# Antibody Fv design against a Streptomyces ATP-binding protein

Target, the Streptomyces ATP-binding protein: MPSSPDTLTYSLTLPAKPTSSRIARVATRAALQGHGLEDMADAVVQVVGELIACACRFTPGGEMYVSLRYREGALRVVLYDGHRRHEHPRLVEACDARRRVALRVLGCVVRECDGEWGFGEAREPGGGTRMWAVVPWRGARGYAGVE

Starting Fv, numbered sequentially along each chain: VH: QVQLVQSGAEVKKPGSSVKVSCKASGGGIRDDQISWVRQAPGQGLEWMGWITLILGRLNYAQKFQGRVIITADESSNTAYMELNSLKSEDTAVYYCAKDDLLPRPGYYEGRSVYLDIWGQGTMVTVSS VL: DIVLTQTPLSLPVSLGDQASISCRSSQSFLHSDGNSLLHWYLQKPGQSPKLLIYKVSNRASGVPDRFSGSGSGTDFTLKISRVEAEDLGVYFCSQKGLGSRITFGAGTKLELK

Backbone model:
């Protein structure tokens, strides 16, 4: 049942490199298993991988902050990268279009899980871009083919 | 903006197979979930399955499992539904349909799958 | 899989009547935003189905405000405040379930008395 009182909270700061993807995906699967949420792993690990791949494209060599939090039947994944938003509206629009393309696979996974996703300017001090996905437990089990 | 155009009507004998095509224009099919839905004369709508090409994922309704094959070809922007071992009960109009995946810039509200864009339908008649 | 039960299966009306169509789901299934993944379609004679209402109560583009949807949990209703000739046809509810599997109700035929 997805409404477990589990309070999974997990975060990493990683360089925006392809090797970080493997580390984050392994850590994510382990965290989910340790909290009895392994049925979510196929979907969530793919979401984490897509977010990191996007960050590597937009802030190569920078740092990224990845946060996972499970509450009330859904897992929230947030990734901050250092890519500051452009000031000119035309450049913002073009950059957002490229990011939407980079996140196509994530969007399809999240849609299949009946979740939400988005991205925008980080509201935290230091700026950057925040990307996020909400993956319901029930939808993630459906993605994995678990009844 | 996006349109789905299906192949023409077919008349088939019991035991044979049919393959219906669904070509998209005004947009690609790679990121979409393409569903196949049929409707027997005077009857309701019956979901058969879907494909999401970018993920390489398929899902078939249990009733059609083992008889239906759904595929898609990105280069021709066309989805296909093949139904094997046809019976007279398979006489129906076959529709392809897709969801409308149009998030706002910088935000996607996780719009649920609903079939917004439908092909015109392909009548398949199975008779002895 | 989810089973959707529509009532009535046939709804004879006079133009100008209020019409009400029920859809009962065998189980509740929610999107992350808390809304049920329950949709309504209209199929006019000789046409492909068209989306009317998505996620219980949201009208699709171009749908007149005489159409309204409501409900929660497993019980859902489509209402037409004043039936017009163009509203005649078959109404289907649909729900997305686990694994993005789609179910349709059997349909309700809205027809003139």
């Amino acid at each position: 049942m997805p409404s477990s009182p589990d309070t999974l909270t997990y975060s990493l700061t990683l360089p925006a490199k392809p090797t970080s993807s493997r580390i984050a995906r392994v850590a994510t699967r382990a965290a989910l298993q340790g909290h009895g949420l392994e049925d979510m792993a196929d979907a969530v690990v793919q979401v984490v991988g897509e977010l990191i791949a996007c960050a590597c494209r937009f802030t190569p060599g920078g740092e990224m902050y990845v946060s996972l939090r499970y509450r009330e039947g859904a897992l929230r994944v947030v990734l901050y990268d250092g890519h500051r938003r452009h000031e000119h509206p035309r450049l913002v629009e073009a950059c957002d279009a490229r990011r939407r393309v980079a996140l196509r696979v994530l969007g399809c996974v999240v849609r299949e899980c009946d979740g939400e996703w988005g991205f925008g300017e980080a509201r935290e001090p230091g700026g950057g871009t925040r990307m996020w996905a909400v993956v319901p437990w029930r939808g993630a089990r459906g993605y994995a083919g678990v009844e | 903006q996006v349109q789905l155009v299906q192949s023409g009507a077919e008349v088939k004998k019991p035991g044979s197979s049919v393959k219906v095509s669904c070509k998209a224009s005004g947009g690609g099919i790679r990121d979409d979930q393409i569903s196949w839905v049929r409707q027997a004369p005077g009857q309701g709508l019956e979901w058969m399955g879907w494909i999401t090409l970018i993920l390489g994922r398929l899902n078939y309704a249990q009733k059609f499992q083992g008889r239906v094959i759904i595929t898609a070809d990105e280069s021709s922007n066309t989805a296909y539904m093949e139904l094997n071992s046809l019976k007279s009960e398979d006489t129906a109009v076959y529709y392809c349909a897709k969801d409308d995946l149009l998030p706002r810039p910088g935000y996607y509200e996780g719009r649920s799958v609903y079939l917004d864009i439908w092909g015109q339908g392909t009548m398949v008649t199975v008779s002895s | 899989d989810i089973v959707l039960t529509q009532t009535p299966l046939s709804l004879p009306v006079s133009l100008g009547d209020q019409a009400s169509i029920s859809c009962r789901s065998s189980q509740s299934f929610l999107h992350s935003d808390g809304n049920s993944l329950l949709h309504w379609y209209l199929q006019k004679p000789g046409q492909s189905p068209k989306l009317l209402i998505y996620k219980v109560s949201n009208r699709a583009s171009g749908v007149p405000d005489r159409f309204s949807g409501s409900g929660s949990g497993t019980d859902f209703t489509l209402k037409i405040s004043r039936v017009e000739a163009e509203d005649l046809g078959v109404y289907f509810c649909s729900q997305k379930g686990l694994g993005s599997r789609i179910t349709f109700g059997a349909g309700t035929k809205l027809e003139l008395k």

All structures and binding effects here are computed estimates, untested by experiment.

## 1. Heavy-chain R57K and light-chain G99R

Heavy-chain R57, in CDR-H2, packs against target E112 and Y143, forming a salt bridge with E112 and a hydrogen bond to the Y143 backbone. Light-chain G99, in CDR-L3, grazes target G142.

The pair is predicted to compromise affinity severely, so the starting Fv remains the working design. No reliable binding geometry emerges. Lysine may lack arginine's hydrogen-bonding reach, or the new arginine may crowd the interface.

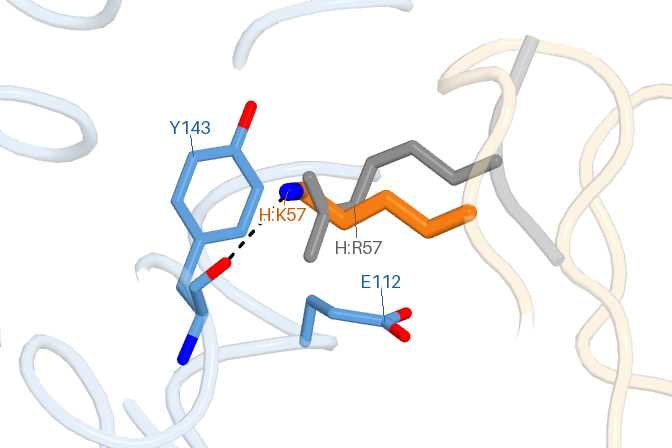
Heavy-chain R57K near target E112 and Y143, with the old side chain gray, the new one orange and target residues blue. Here and below, any dashes link polar atoms that lie close in one sampled model; the text follows the consensus of the predictions, so the two can differ.

## 2. Light-chain S32G

Light-chain S32, in CDR-L1, makes a backbone hydrogen bond with target D114, rests against G115 and E116, and hydrogen-bonds to E116.

What S32G does to modeled binding is weaken it sharply, and it is dropped. Glycine only brushes target V134 and P136, and light-chain H31 loses its bond to the target G115 backbone. Removing the hydroxyl and adding flexibility probably loosens the loop.

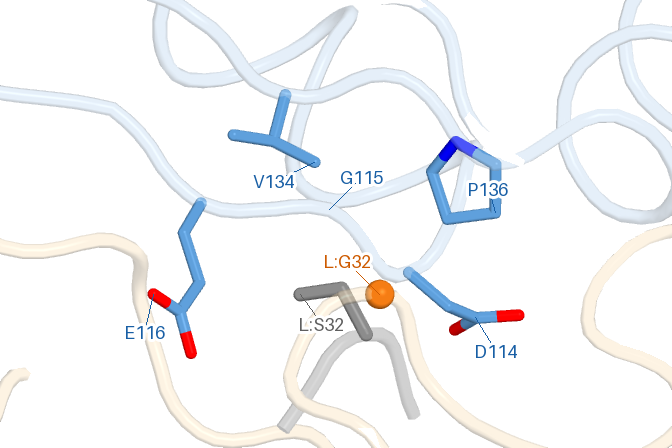
Light-chain S32G near target D114, G115, E116, V134 and P136.

## 3. Heavy-chain L101P/P105E/E109G

These replacements lie in CDR-H3. Heavy-chain L101 packs against target R111, while P105 and E109 skim target R100 and E116, respectively.

In the computational screen, L101P/P105E/E109G is predicted to strengthen binding, and it becomes the working design. Heavy-chain P101 and E105 make no lasting contact, and G109 only grazes target W117. The contacts do not explain the gain, though a reshaped loop or the removal of an acid near target E116 could contribute.

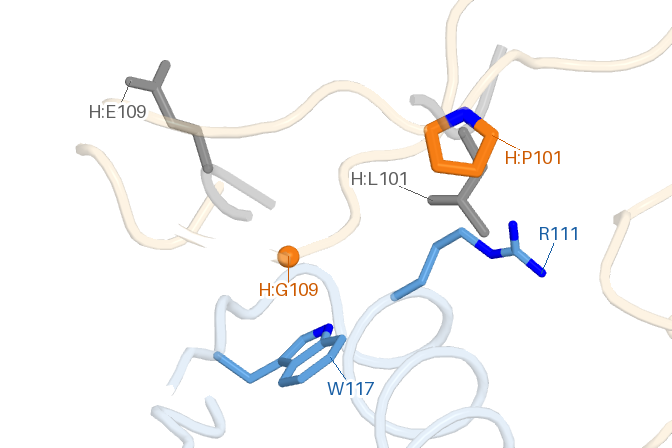
Heavy-chain E109G and L101P near target R111 and W117, with the old binder laid onto the new pose.

## 4. Heavy-chain Y108S/G110S/R111P

In CDR-H3, heavy-chain Y108 packs against and hydrogen-bonds to target R100. Heavy-chain G110 brushes target G115 and W117, and heavy-chain R111 has no stable contact.

Taken as a set, these replacements appear roughly binding-neutral in the model and are not kept. Heavy-chain S108 meets target W132, S110 skims target E116, and P111 lies against target R111 and W117. New packing may offset the lost tyrosine contacts.

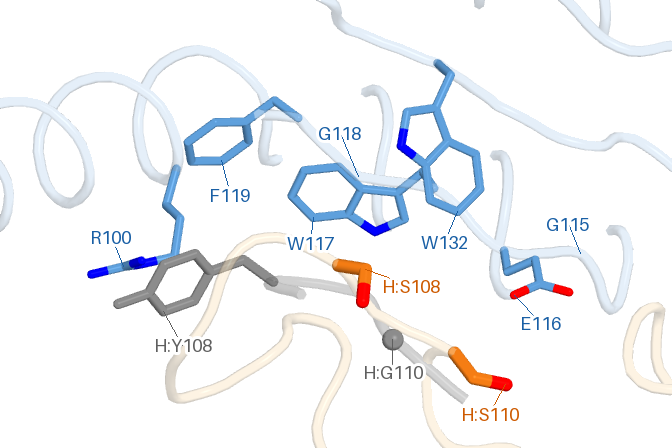
Heavy-chain Y108S and G110S near target R100, E116, W117 and W132.

## 5. Heavy-chain L55M/D99H/Y108R

Heavy-chain L55, in CDR-H2, covers target C108 and V109. In CDR-H3, D99 now only grazes target R111, and Y108 engages target R100.

The combination is predicted to compromise affinity, and the working design stands. Heavy-chain M55 packs against target V105 and V109, H99 remains marginal, and R108 forms a salt bridge with target E116. The binder shifts, however, separating heavy-chain I54 from target C108 and light-chain S32 from target D114 and G115. These losses may outweigh the new charge pair.

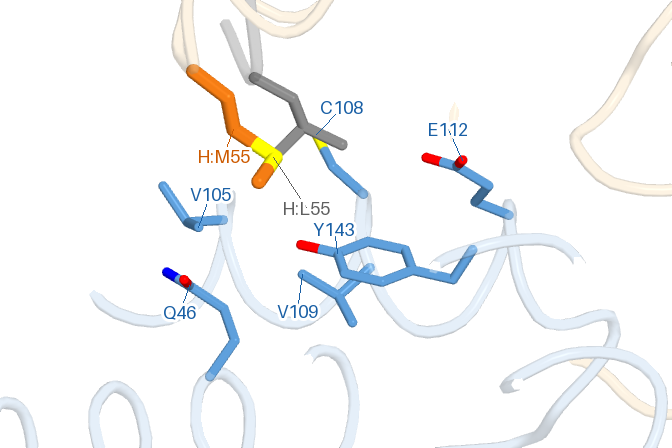
Heavy-chain L55M near target V105, C108 and V109.

## 6. Heavy-chain G110S and light-chain K96S/L98S

Heavy-chain G110 lies at the edge of target G115 and W117. In CDR-L3, light-chain K96 forms a salt bridge with target D114 and bonds to the target R111 backbone, while L98 packs against target R138 and G142.

What this set does to predicted binding is weaken it greatly, and it is discarded. The model finds no convincing placement. Since G110S is tolerated within trial 4, suspicion falls on the light chain, where serines supply neither lysine's charge nor leucine's nonpolar surface.

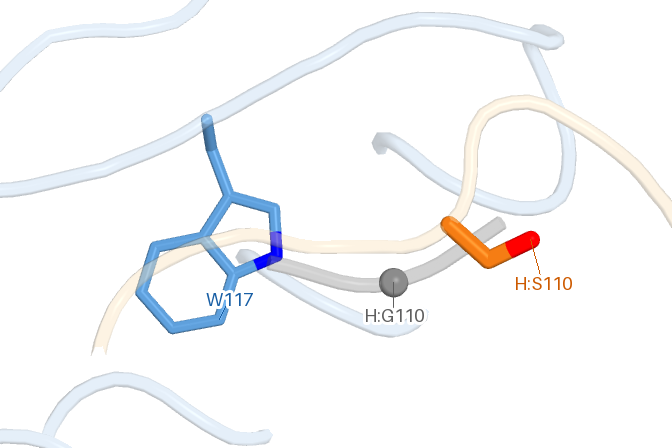
Heavy-chain G110S near target W117.

## 7. Heavy-chain Q33F/Y107R

Heavy-chain Q33, in CDR-H1, makes only glancing contact with target R111. Heavy-chain Y107, in CDR-H3, rests on target W132.

In the screen, Q33F/Y107R is predicted to strengthen binding, and both replacements join the working design. Heavy-chain F33 packs against target C108, R111 and E112, whose long charged side chains have nonpolar stems suited to a ring. Heavy-chain R107 lies against target D96 and F119, with a salt bridge to D96 and a backbone hydrogen bond to F119. Either replacement could drive the gain, which comes despite some lost light-chain contacts.

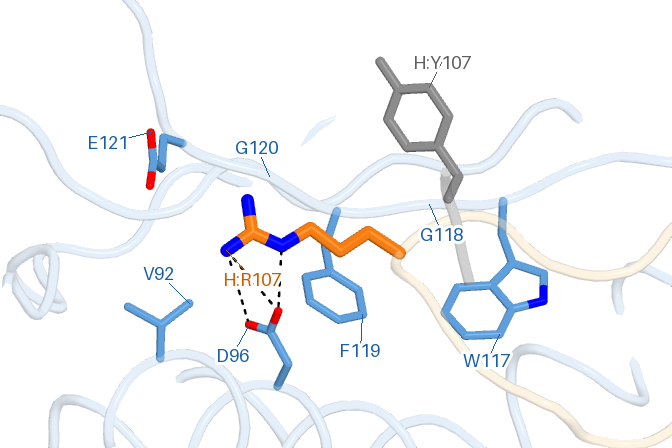
Heavy-chain Y107R near target D96 and F119.

## 8. Heavy-chain S112Y

Heavy-chain S112, in CDR-H3, sits just within reach of target R111 and D114.

Taken on its own, S112Y appears binding-neutral in the prediction and is not adopted. Tyrosine packs against target R111, but heavy-chain V113 leaves that residue and heavy-chain F33 loses target C108. The ring seems to trade one contact for another.

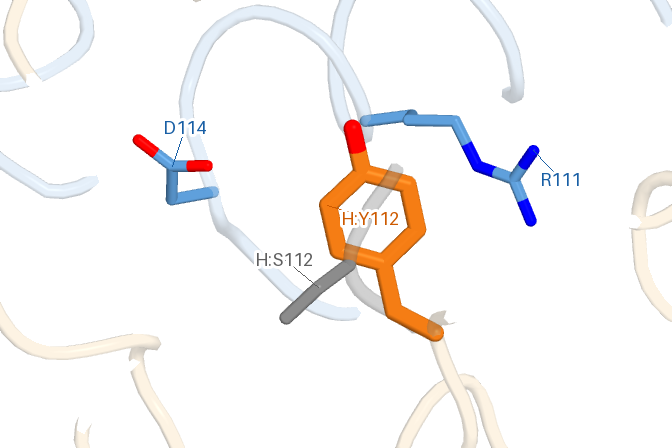
Heavy-chain S112Y near target R111 and D114, with the old binder laid onto the new pose.

## 9. Heavy-chain D99I and light-chain S100F/R101K

Heavy-chain D99 now forms a salt bridge with target R111. In CDR-L3, light-chain S100 hydrogen-bonds to the target G142 backbone, and R101 pairs with target E147.

These replacements cut predicted affinity steeply and are set aside. Light-chain F100 packs against target E112, but heavy-chain I99 and light-chain K101 hold no consistent contact, and the binder moves. The lost salt bridges are a plausible cause, as is the ring's bulk.

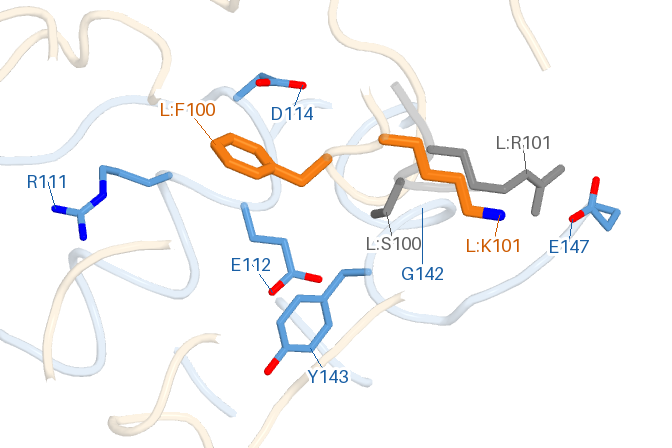
Light-chain S100F and R101K near target E112, G142 and E147.

## 10. Light-chain S100N

Light-chain S100 reaches the target through its hydrogen bond to the G142 backbone.

What S100N does to computed binding is strengthen it, and it enters the working design. Asparagine bonds to the backbones of target E112 and G139 and packs against G139 and G142. Light-chain H31 and S32 also regain backbone bonds to target G115 and D114, respectively. The longer amide likely bridges backbone groups that serine cannot span.

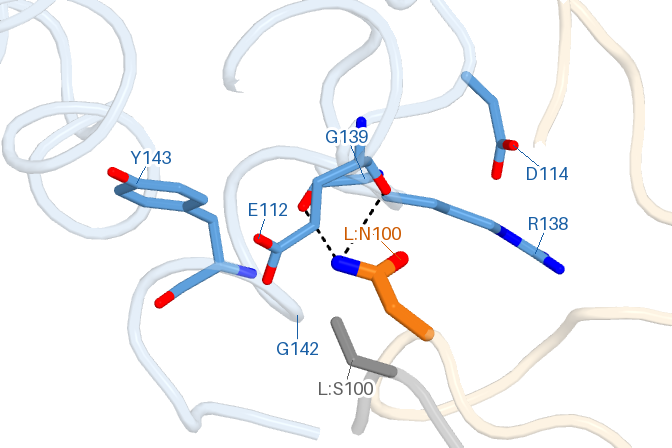
Light-chain S100N near target E112, G139 and G142.

## 11. Heavy-chain W50Y and light-chain S32T

Heavy-chain W50, in CDR-H2, lies against target E112. Light-chain S32 nestles among target G115, E116, V134 and P136, hydrogen-bonding to D114 and E116.

In the screen, this pair is predicted to weaken binding greatly, so neither is kept. Heavy-chain Y50 adds a hydrogen bond to target E112. Light-chain T32 still bonds to target E116 but loses the backbone bonds, and light-chain N100 loses target G139 and G142. Threonine's extra methyl may not fit, although the smaller heavy-chain ring could also be responsible.

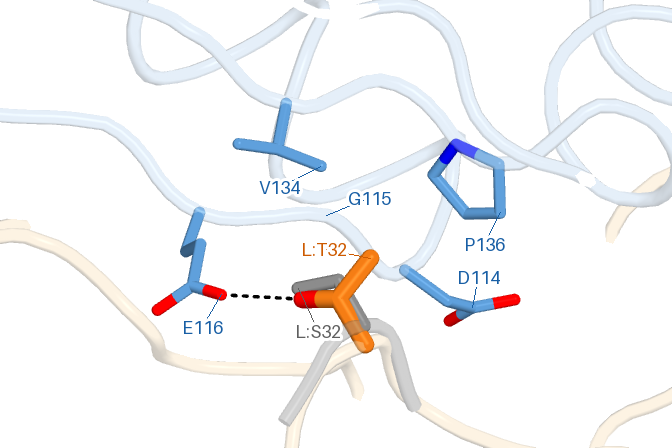
Light-chain S32T near target D114, G115, E116, V134 and P136.

## 12. Heavy-chain R30S/L55G and light-chain N100S

Heavy-chain R30, in CDR-H1, sits near the like-charged target R104, and L55 covers target C108 and V109. Light-chain N100 links target E112 and G139.

Taken together, these replacements appear strongly to disfavor modeled binding and are dropped. Heavy-chain S30 and G55 merely brush target R104 and C108, respectively, and light-chain S100 keeps only the target E112 bond. Undoing trial 10 and stripping away hydrophobic packing probably outweigh any relief of charge repulsion.

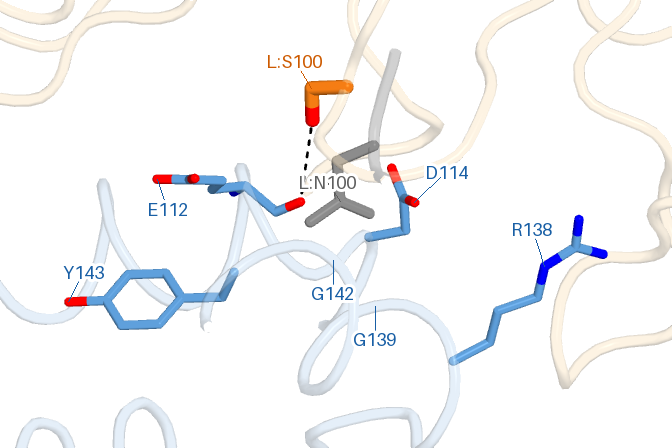
Light-chain N100S near target E112, G139 and G142.

## 13. Heavy-chain R30Y and light-chain L37M

Heavy-chain R30 faces target R104, and light-chain L37, in CDR-L1, packs against target D114.

The pair is expected to leave affinity about the same, and the working design stays. Heavy-chain Y30 grazes target R104, and light-chain M37 preserves the packing, though light-chain H31 loses target D114 and G115. The like-charge contact may cost little, or its removal may be offset by those losses.

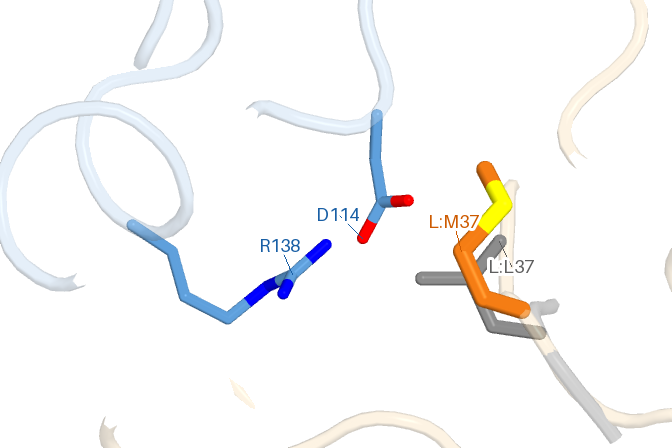
Light-chain L37M near target D114 and R138.

## 14. Heavy-chain R57M

Heavy-chain R57 packs against target E112 and Y143, with its salt bridge and backbone hydrogen bond intact.

What R57M does to predicted binding is weaken it drastically, and arginine stays. Methionine retains the packing but neither polar interaction, and light-chain H31 and S32 lose backbone bonds to target G115 and D114. This single replacement suggests that arginine's charged tip matters beyond the space it fills.

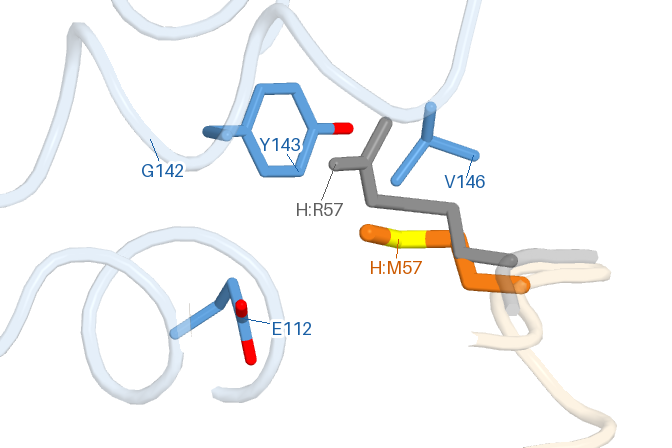
Heavy-chain R57M near target E112 and Y143.

## 15. Heavy-chain L55W/R57W/R104E

Heavy-chain L55 covers target C108 and V109, and R57 grips target E112 and Y143. Heavy-chain R104, in CDR-H3, makes a backbone hydrogen bond to target R100.

In the screen, L55W/R57W/R104E is predicted to weaken binding severely and is discarded. No dependable complex emerges. Losing heavy-chain R57 may be enough, given trial 14, but tryptophan bulk and the charge reversal could add to the loss.

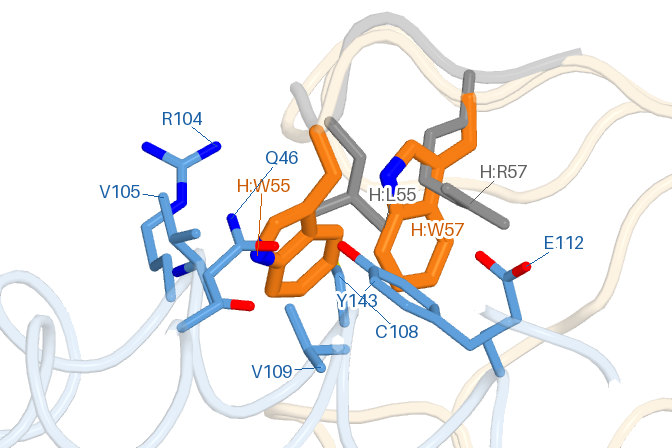
Heavy-chain R57W and L55W near target C108, V109, E112 and Y143, with the variant laid onto the earlier design's pose.

## The final design

The best design comes from trial 10 and carries heavy-chain Q33F/L101P/P105E/Y107R/E109G and light-chain S100N. Its interface is modeled with confidence, and its predicted binding is far stronger than that of the starting Fv.

Final sequence: VH: QVQLVQSGAEVKKPGSSVKVSCKASGGGIRDDFISWVRQAPGQGLEWMGWITLILGRLNYAQKFQGRVIITADESSNTAYMELNSLKSEDTAVYYCAKDDPLPREGRYGGRSVYLDIWGQGTMVTVSS VL: DIVLTQTPLSLPVSLGDQASISCRSSQSFLHSDGNSLLHWYLQKPGQSPKLLIYKVSNRASGVPDRFSGSGSGTDFTLKISRVEAEDLGVYFCSQKGLGNRITFGAGTKLELK

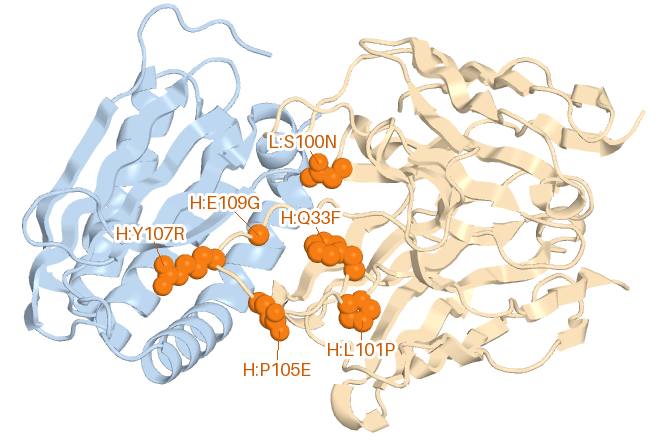
The final complex, with the target pale blue, the binder pale orange and side chains that differ from the start as orange spheres.

## What this target wants

Single replacements give the clearest guidance. The predictions favor arginine at heavy-chain 57 against target E112 and Y143, serine at light-chain 32 along target D114 to E116, and asparagine at light-chain 100 to bridge the target E112 and G139 backbones.

With support only from combined replacements, they also favor an aromatic ring at heavy-chain 33 and leucine at heavy-chain 55 on the target helix around C108, along with tryptophan at heavy-chain 50. Complementary charges complete the modeled interface: heavy-chain R107 with target D96, heavy-chain D99 with target R111, light-chain K96 with target D114, and light-chain R101 with target E147.

The predictions argue against removing these charges, stripping nonpolar side chains from the interface, or disturbing CDR-L1's backbone bonds. Even conservative swaps, arginine to lysine or serine to threonine, appear in combinations with large predicted losses. Extra bulk at heavy-chain 112 offers no computed benefit, and a new contact seems worthwhile mainly when the key existing ones survive it.